# Antibody variants against the protein O58714

The target is the protein with UniProt accession O58714, or possibly one domain of it. The site is a patch of helices and neighbouring strands, with many charged side chains among some hydrophobic ones.

Target sequence: MRVDLNSDLGESFGRYKLGLDEEVMKYITSANVACGWHAGDPLVMRKTVRLAKENDVQVGAHPGYPDLMGFGRRYMKLTPEEARNYILYQVGALYAFAKAEGLELQHVKPHGALYNAMVKEEDLARAVIEGILDFDKDLILVTLSNSRVADIAEEMGLKVAHEVFADRAYNPDGTLVPRGRPGAVIEDKEEIAERVISMVKDGGIRAINGEWVDLKVDTICVHGDNPKAVEITSYIRKVLEEEGVKIVPMKEFI

Starting antibody Fv, heavy and light variable domains: VH: EVQLLESGGGLVQPGGSLRLSCAASGFTFSDYAMHWVRQAPGKGLEWVSSISGRGGKTYYADSVKGRFTISRDNSKNTLYLQMNSLRAEDTAVYYCAKDLRHWASGYFDYWGQGTTVTVSS VL: QAVLTQPASLSASPGASASLTCTLRSGINVGTYMIYWYQQKPGSPPQYLLRYKSDSDKQQGSGVPSRFSGSKDASANAGILLISGLQSEDEADYYCMIFHDSAWVFGGGTKLTVL

A model of the two together, with the target as the first chain:
């Protein structure tokens, strides 16, 4: 059994610091580096790519809506052409820093509202996938496990990593329960660890209503926002290793 | 061959306590969730409690919540049920059951022979 | 009202079929539930038979003969255990189970007599 661990990083900008990138980098296999639109800036992008290199962590682009004020978490209506070229631009921008450090990009994981909108809007999903294919057909798209987006990407010839969330409640249809609803976020590290094991070993989890949801697991989203999130991430890695799960970058098995 | 052997049943007065054990063999114990199910004399099955493979998540029927504690020792391949504040309605055969999955998913593929608990004054 | 209701008893002849029902109470839709079935012979612990949610989401227990199958009757709001080609060894108590409101819930059981 094998799995990738991914985290969102490089989210500082200007004089503002966000997250504990140096600490979380020790525990992950793939870094989703902000591309300067929802977060990050050229100096942060270069520094984050270098940090990933130093920790033998694979680098991917984390593109989002052009919404720094909203951290890319507010829906924005885009034409297909806008979406395609916004992705191409942001992936290319991050690639410049990866190339400057002698690295290639492994993957693309859309950020925030864009990630969620793709699950609901097939034309948007196709446009985003086209933007990735315009750049490099060998990149891996990270998207919600067993989603229609994953199916569309495969139809279009783009590699896909199915992503799961151990700290988020699921609806019976495999979508995530929106943040802010009762029970939507799991905070207990022992419960999170048990959920991770179930996802990897049992191929699923119980939804918020108790129904079983089948999940394909290529990568698990983990967090480095604060010291408790880093502790939980460290614990997830420890527990997976104790259970005999190989933690390797997604490119080794996708 | 999967084997589950319950022990620790007996006669106890109301308000008393008992600790049930279930010795497991024939499978990797920590890979599977475990359950307790009871059956009162001449009655049907009643789920009591469940525990995940590492012990990180537990579940209890409302009828036992606050009085019973499920636990496991994976180094000894043993499941436990600590029963406190026992009542006459707790009188039953208590079965240990193995889940097919690490998370308590509810399909109990192997059952022990049971141990009898009698709560009587 | 009980969450799951099963008839207390059912009789059928050897070689015939028996249809055991497990009815969910009003307000709970059988279509969204996985129905688990267990067999218990006198003096023995229960044994898992099968589970059924839909034709694409079902599982037969290890060693359980194919003459045991699960289905649902949506108009009756019920899970169904079908036993075809009844044999004398099928005489047993049969329990259904679901996961409801964060708890595993058994039906009251049906005693099947093979005459």
């Amino acid at each position: 059994m094998r799995v990738d661990l991914n985290s969102d990083l490089g989210e500082s900008f200007g004089r503002y610091k966000l997250g504990l990138d140096e600490e979380v980098m020790k525990y992950i296999t793939s870094a989703n580096v902000a591309c300067g639109w929802h977060a990050g800036d050229p100096l942060v992008m270069r520094k984050t790519v270098r940090l990933a290199k130093e920790n033998d962590v694979q680098v991917g682009a984390h593109p989002g809506y052009p919404d720094l004020m909203g951290f890319g978490r507010r829906y924005m209506k885009l034409t297909p052409e806008e979406a395609r070229n916004y992705i191409l631009y942001q992936v290319g921008a991050l690639y410049a820093f990866a190339k400057a450090e002698g690295l290639e990009l492994q993957h693309v994981k859309p950020h925030g509202a864009l990630y969620n909108a793709m699950v609901k809007e097939e034309d948007l999903a196709r446009a985003v996938i086209e933007g990735i294919l315009d750049f490099d057909k060998d990149l891996i798209l990270v998207t919600l496990s067993n989603s229609r987006v994953a199916d569309i990407a495969e139809e279009m010839g783009l590699k896909v990593a199915h992503e799961v969330f151990a700290d988020r409640a699921y609806n019976p249809d495999g979508t995530l329960v929106p943040r802010g609803r009762p029970g939507a976020v799991i905070e207990d590290k022992e419960e999170i660890a048990e959920r991770v094991i179930s996802m990897v070993k049992d191929g699923g989890i119980r939804a918020i209503n108790g129904e079983w949801v089948d999940l394909k697991v290529d990568t698990i989203c983990v967090h480095g926002d604060n010291p408790k999130a880093v502790e939980i991430t460290s614990y997830i890695r420890k527990v997976l290793e104790e259970e005999g799960v190989k933690i390797v970058p997604m490119k080794e098995f996708i | 061959e999967v084997q589950l052997l319950e022990s620790g049943g007996g006669l106890v007065q109301p308000g008393g306590s008992l600790r049930l054990s279930c010795a497991a063999s024939g499978f990797t114990f920590s890979d599977y969730a475990m359950h307790w199910v009871r059956q009162a004399p001449g009655k049907g099955l009643e789920w009591v409690s469940s525990i995940s493979g590492r012990g990180g998540k537990t579940y209890y029927a409302d009828s036992v919540k606050g009085r019973f504690t499920i636990s496991r020792d994976n180094s000894k391949n043993t499941l436990y049920l600590q029963m406190n504040s026992l009542r006459a309605e707790d009188t039953a055969v208590y079965y240990c059951a193995k889940d097919l999955r690490h998370w308590a998913s509810g399909y109990f593929d192997y059952w022990g022979q049971g141990t009898t608990v009698t709560v009587s004054s | 009202q009980a969450v799951l209701t099963q008839p207390a008893s059912l009789s059928a002849s050897p070689g015939a079929s028996a249809s055991l029902t497990c009815t969910l109470r009003s307000g709970i839709n059988v279509g969204t539930y996985m129905i688990y079935w267990y067999q218990q012979k006198p003096g023995s612990p229960p044994q898992y038979l099968l589970r059924y949610k839909s034709d694409s989401d079902k599982q037969q227990g290890s060693g359980v003969p194919s003459r045991f199958s699960g289905s649902k009757d949506a108009s009756a709001n019920a899970g169904i255990l079908l036993i075809s080609g009844l044999q004398s060894e099928d005489e047993a108590d049969y329990y259904c189970m679901i996961f409801h409101d964060s708890a595993w819930v058994f039906g009251g059981g049906t005693k099947l007599t093979v005459l």

Residues are numbered sequentially along each chain, not by an antibody numbering scheme. All structures and binding changes here are computed predictions, not laboratory measurements. Each trial mutates the baseline, meaning the best design so far, and is compared with it.

## The CDR-H1 and CDR-L1 edges

Can the heavy D31G variant out-bind the starting design? No, it is predicted to fall short. Heavy D31 forms a salt bridge with target K201, although it also lies near the like charge of target E243. With glycine there, the complex cannot be modelled with confidence. Losing the salt bridge, or loosening the loop, may cost more than relief from repulsion returns. The starting design remains the baseline.

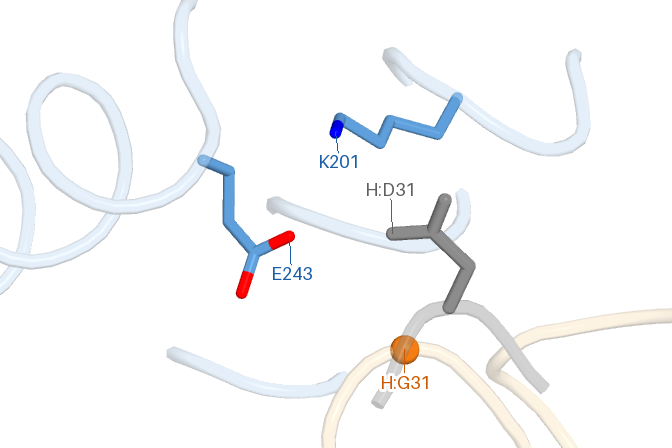
Heavy D31G with target K201 and E243, showing the old side chain in gray, the new one in orange and target residues in blue. Each close-up shows one of several predicted models, with close polar atoms joined by dashes; the description keeps to bonds found in a majority of the models.

Is the antibody a worse binder after light M34E? No, it is predicted to bind far better. Light M34, in CDR-L1, has no consistent contact with the target, whereas glutamate grazes target R206 and W212. Elsewhere, heavy S105 loses a backbone hydrogen bond to target R206, and heavy R101 comes near that same positive residue. An acid plausibly suits this cluster of arginines, though such faint contacts do not fully explain so large a gain. Light E34 joins the baseline.

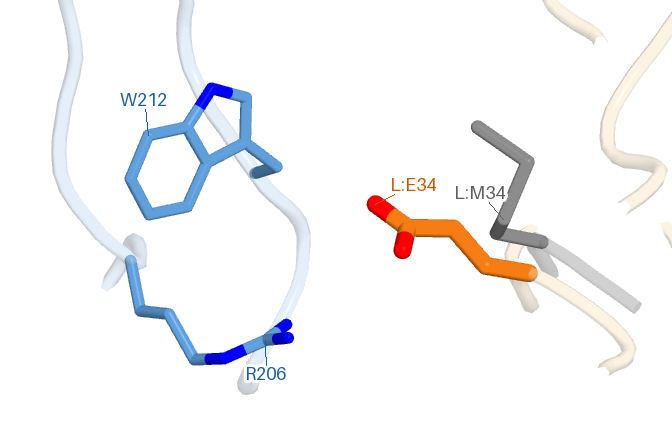
Light M34E with target R206 and W212.

## CDR-H2 and CDR-H3 on the helices, with light-chain partners

What is the effect of heavy H102W + light E34Y on binding? The pair is predicted to impair it severely. In the baseline, heavy H102 of CDR-H3 rests against target E194 and I197, with a hydrogen bond to the former and a backbone hydrogen bond to target D202. The variant has no reliable placement. Tryptophan may be too bulky here, and tyrosine removes the negative charge near target R206, but the two effects cannot be separated. Neither mutation is kept.

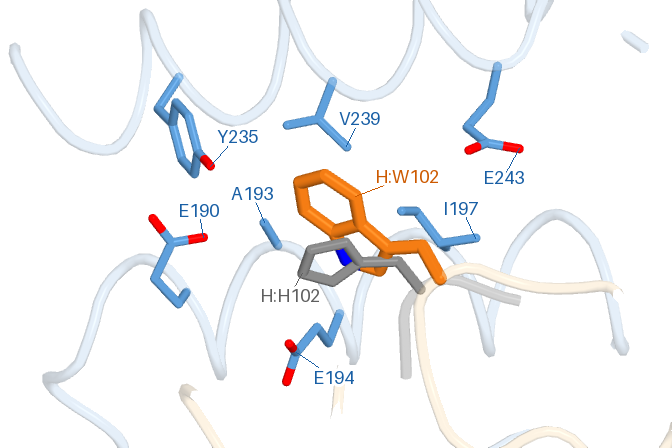
Heavy H102W, with the old binder overlaid on the new pose, and target residues including E194, I197, Y235 and V239.

True or false: heavy R54I + heavy H102W changes binding very little? False; predicted binding deteriorates sharply. Heavy R54, in CDR-H2, lies against target E194, I197 and V239 and forms salt bridges with target E242 and E243. Isoleucine offers hydrophobic surface but neither the reach nor the charge. The new contacts are uncertain, and the tryptophan may share the blame. The baseline stands.

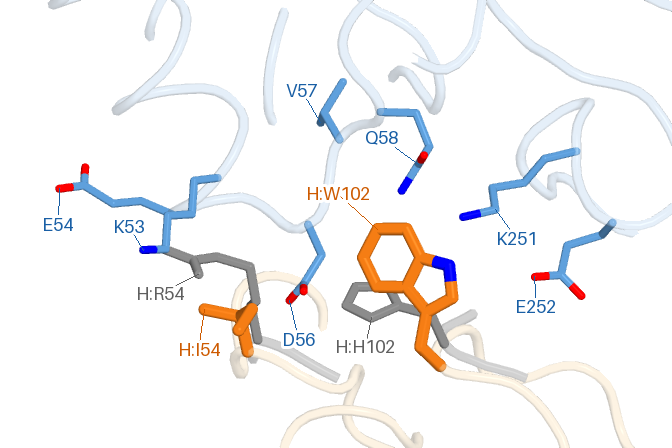
Heavy R54I + heavy H102W, with the old binder overlaid on the new pose, and target residues including K53, E54, D56 and E252.

What does heavy R54N + heavy H102Y do to the strength of the complex? It is predicted to weaken it greatly. Both original residues sit on the target's helices, and no dependable arrangement emerges for their replacements. Short, neutral asparagine cannot reproduce the salt bridges to target E242 and E243. That is a plausible cause, though this trial cannot judge either mutation alone. The variant is set aside.

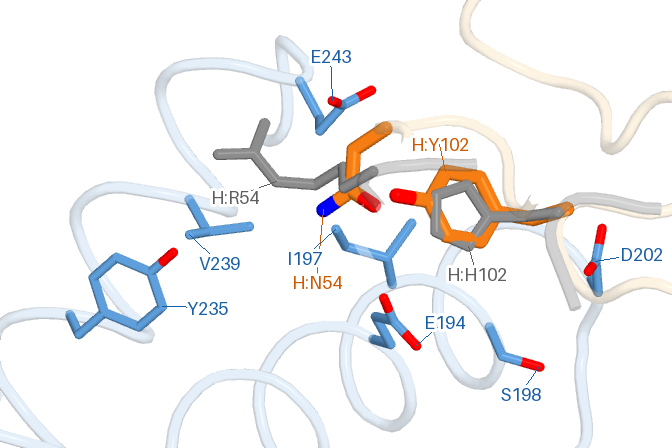
Heavy R54N + heavy H102Y with target residues including E194, I197, D202 and E243.

Can the heavy H102Y + light F99W variant out-bind the baseline? Yes, it is predicted to. Heavy Y102 keeps the histidine's hydrogen bonds to target E194 and D202, and its longer side chain extends the packing to target S198 and K201. In CDR-L3, light W99 still leans on target R206 but, in this model, loses the phenylalanine's contact with target G210.

CDR-H2 adjusts too: heavy R54 leaves target E194 and settles against target E243, while heavy K57 takes over from heavy S52 in packing against target E194. The tyrosine's wider footprint may explain the gain, but the tryptophan could also contribute. Both enter the baseline.

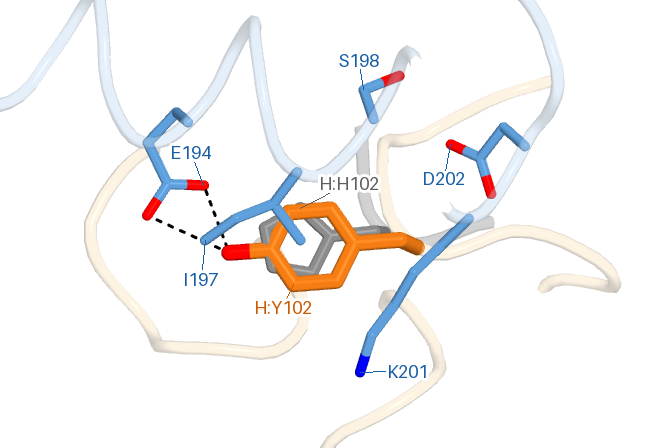
Heavy H102Y with target E194, I197, S198, K201 and D202.

Is the antibody a worse binder after heavy R54H + light W99F? Yes, it is predicted to bind far worse. Heavy H54 touches and hydrogen-bonds to target E243, but lacks the arginine's salt bridges and its contacts with target I197 and V239. Light F99 meets target R206 much as tryptophan does, while light K53 loses its salt bridge with target E211. The contacts point toward the shorter, mostly neutral histidine, although the light-chain reversion cannot be cleared. The baseline is unchanged.

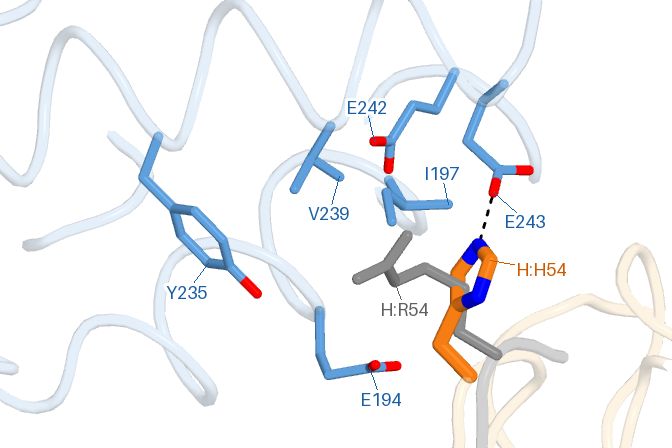
Heavy R54H with target residues including I197, V239, E242 and E243.

How does heavy R54D affect binding? It is predicted to impair it severely. This mutation isolates the position, putting an acid where arginine pairs with target E242 and E243, and the antibody can no longer be placed reliably. Repulsion probably adds to what every replacement so far gives up: a long, positive side chain that crosses hydrophobic surface to reach those glutamates. Heavy R54 stays.

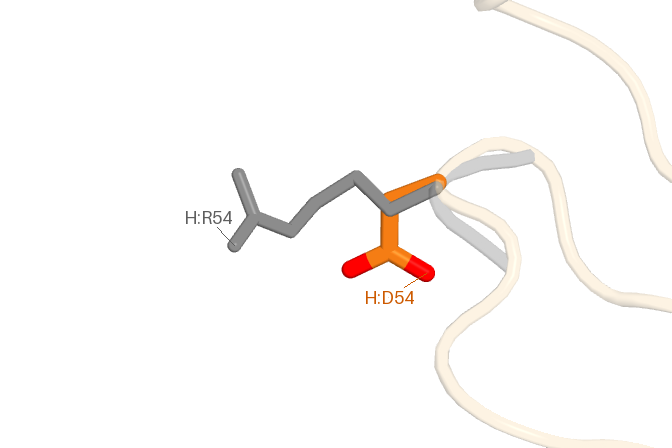
Heavy R54D, with the old binder overlaid on the new pose and no target residue close enough to be drawn.

## Around the strand bearing target R206

True or false: heavy A104M changes binding very little? False; modelled binding deteriorates. Heavy A104, in CDR-H3, only brushes target R206, while methionine at this position makes a backbone hydrogen bond to it. Heavy W103 also gains contact with target I205. However, heavy R101 moves near target R206, and repulsion between the arginines may outweigh these additions. The contacts do not settle the cause, and the methionine is dropped.

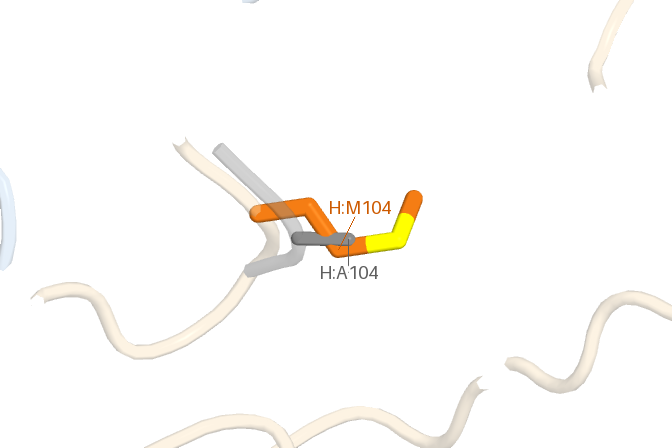
Heavy A104M, with no target residue close enough to be drawn.

What does light E34M do to the strength of the complex? It weakens the predicted complex. In the current baseline, light E34 forms a salt bridge with target R206, whereas methionine finds no lasting contact. Heavy R101 also loses its packing with target W212, and heavy Y102 with target S198. Gains elsewhere, including a salt bridge from heavy K57 to target E191, apparently fail to compensate. The swap favors glutamate in both directions, which supports a role for its charge. Light E34 is retained.

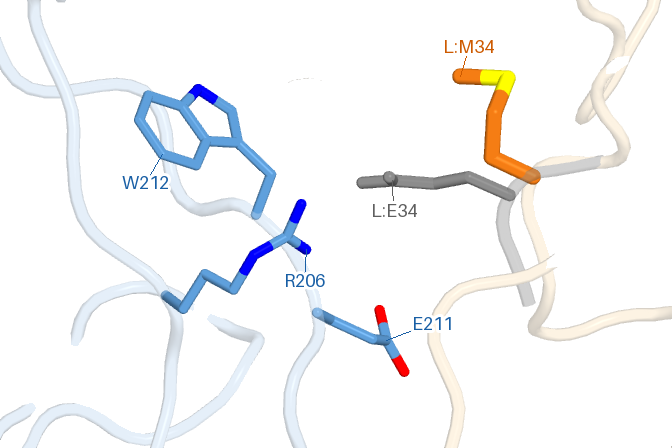
Light E34M with target R206, E211 and W212.

Can the heavy A104P variant out-bind the baseline? Yes, its computed binding is better. Like alanine, proline only skims target R206. The differences lie elsewhere: heavy W103 gains packing against target W212, and heavy K57 loses its packing against target E194. Proline restricts the backbone, so it may hold CDR-H3 in a shape that seats the neighbouring tryptophan well, something flexible methionine would not enforce. Heavy P104 joins the baseline.

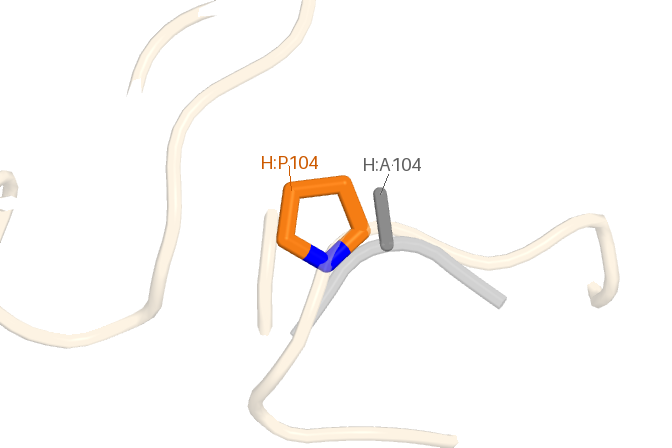
Heavy A104P, with no target residue near enough to appear.

## The heavy-chain loops and the helical glutamates

Is the antibody a worse binder after heavy S52R + heavy Y102V? Yes, it is expected to bind far worse. Heavy S52 in CDR-H2 and heavy Y102 both hydrogen-bond to target E194, and the variant yields no trustworthy pose. Valine lacks the tyrosine's hydroxyl and broad ring, while arginine may crowd the serine's space despite its complementary charge. Either could be responsible, and neither is kept.

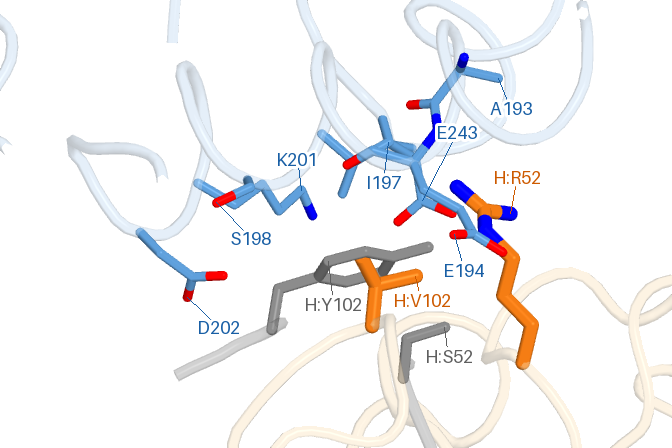
Heavy S52R + heavy Y102V with target residues including E194, I197, S198 and K201.

What does heavy R54Y + heavy P104Q mean for binding? It is predicted to impair it greatly. The modelled antibody adopts a different pose, with heavy Y54 against target K53 and D56, and heavy Q104 against target K246, V248 and E252. Each makes hydrogen bonds there, but these belong to another site. Losing the arginine's salt bridges, the proline's rigidity or both may undermine the original arrangement. The baseline holds.

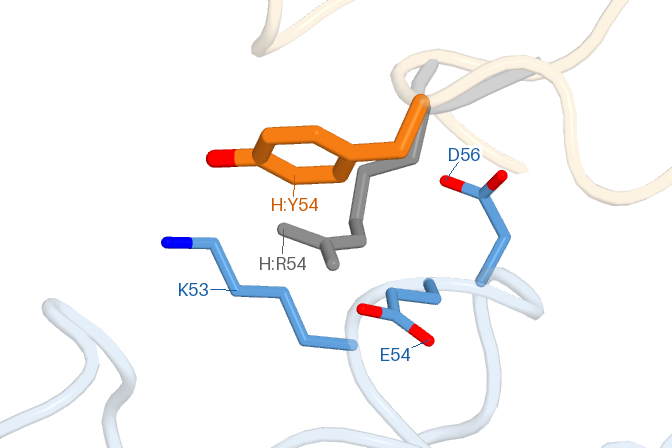
Heavy R54Y, with the old binder overlaid on the new pose, and target K53, E54 and D56.

True or false: heavy S30R changes binding very little? True; predicted binding is about the same. Heavy S30, in CDR-H1, makes only glancing contact with target E243, while arginine reaches the backbone of target E242 with a hydrogen bond. At the rim, such a bond may do little more than replace one with water. The baseline keeps serine.

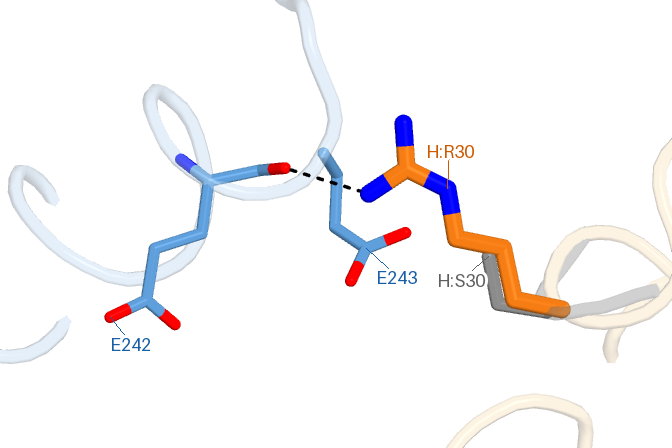
Heavy S30R with target E242 and E243.

## The whole interface

The best design overall carries heavy H102Y + heavy A104P + light M34E + light F99W, and is predicted to bind far better than the start.

Its sequence: VH: EVQLLESGGGLVQPGGSLRLSCAASGFTFSDYAMHWVRQAPGKGLEWVSSISGRGGKTYYADSVKGRFTISRDNSKNTLYLQMNSLRAEDTAVYYCAKDLRYWPSGYFDYWGQGTTVTVSS VL: QAVLTQPASLSASPGASASLTCTLRSGINVGTYEIYWYQQKPGSPPQYLLRYKSDSDKQQGSGVPSRFSGSKDASANAGILLISGLQSEDEADYYCMIWHDSAWVFGGGTKLTVL

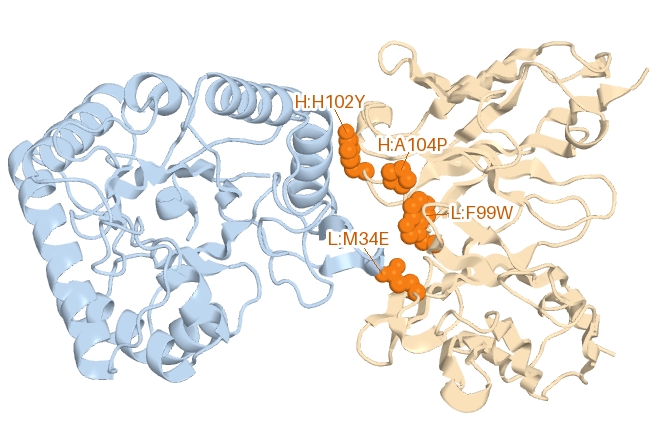
The whole final complex, with the target in pale blue, the binder in pale orange and side chains that differ from the start as orange spheres.

On the helices, the predictions favor arginine at heavy 54, spanning target I197 and V239 to pair with target E242 and E243. They favor aspartate over glycine at heavy 31, opposite target K201. The best design meets target E194 with a small hydrogen-bonding serine at heavy 52 and a tyrosine at heavy 102, whose benefit is seen only together with light W99. Heavy W103, never varied here, lays a large aromatic surface across helix and strands.

On the strand side, light W99 covers target R206 and G210, and light K53 pairs with target E211. The predictions favor a rigid proline at heavy 104 and an acid at light 34, although neither is among the final model's firm contacts.

They disfavor every variant that replaces heavy R54, as well as methionine at heavy 104 or light 34. Tryptophan or valine at heavy 102 and arginine at heavy 52 also fare poorly, though only in paired mutations. Overall, the predictions favor matched charges and well-seated aromatic rings, and an added hydrogen bond alone is no assurance of improvement.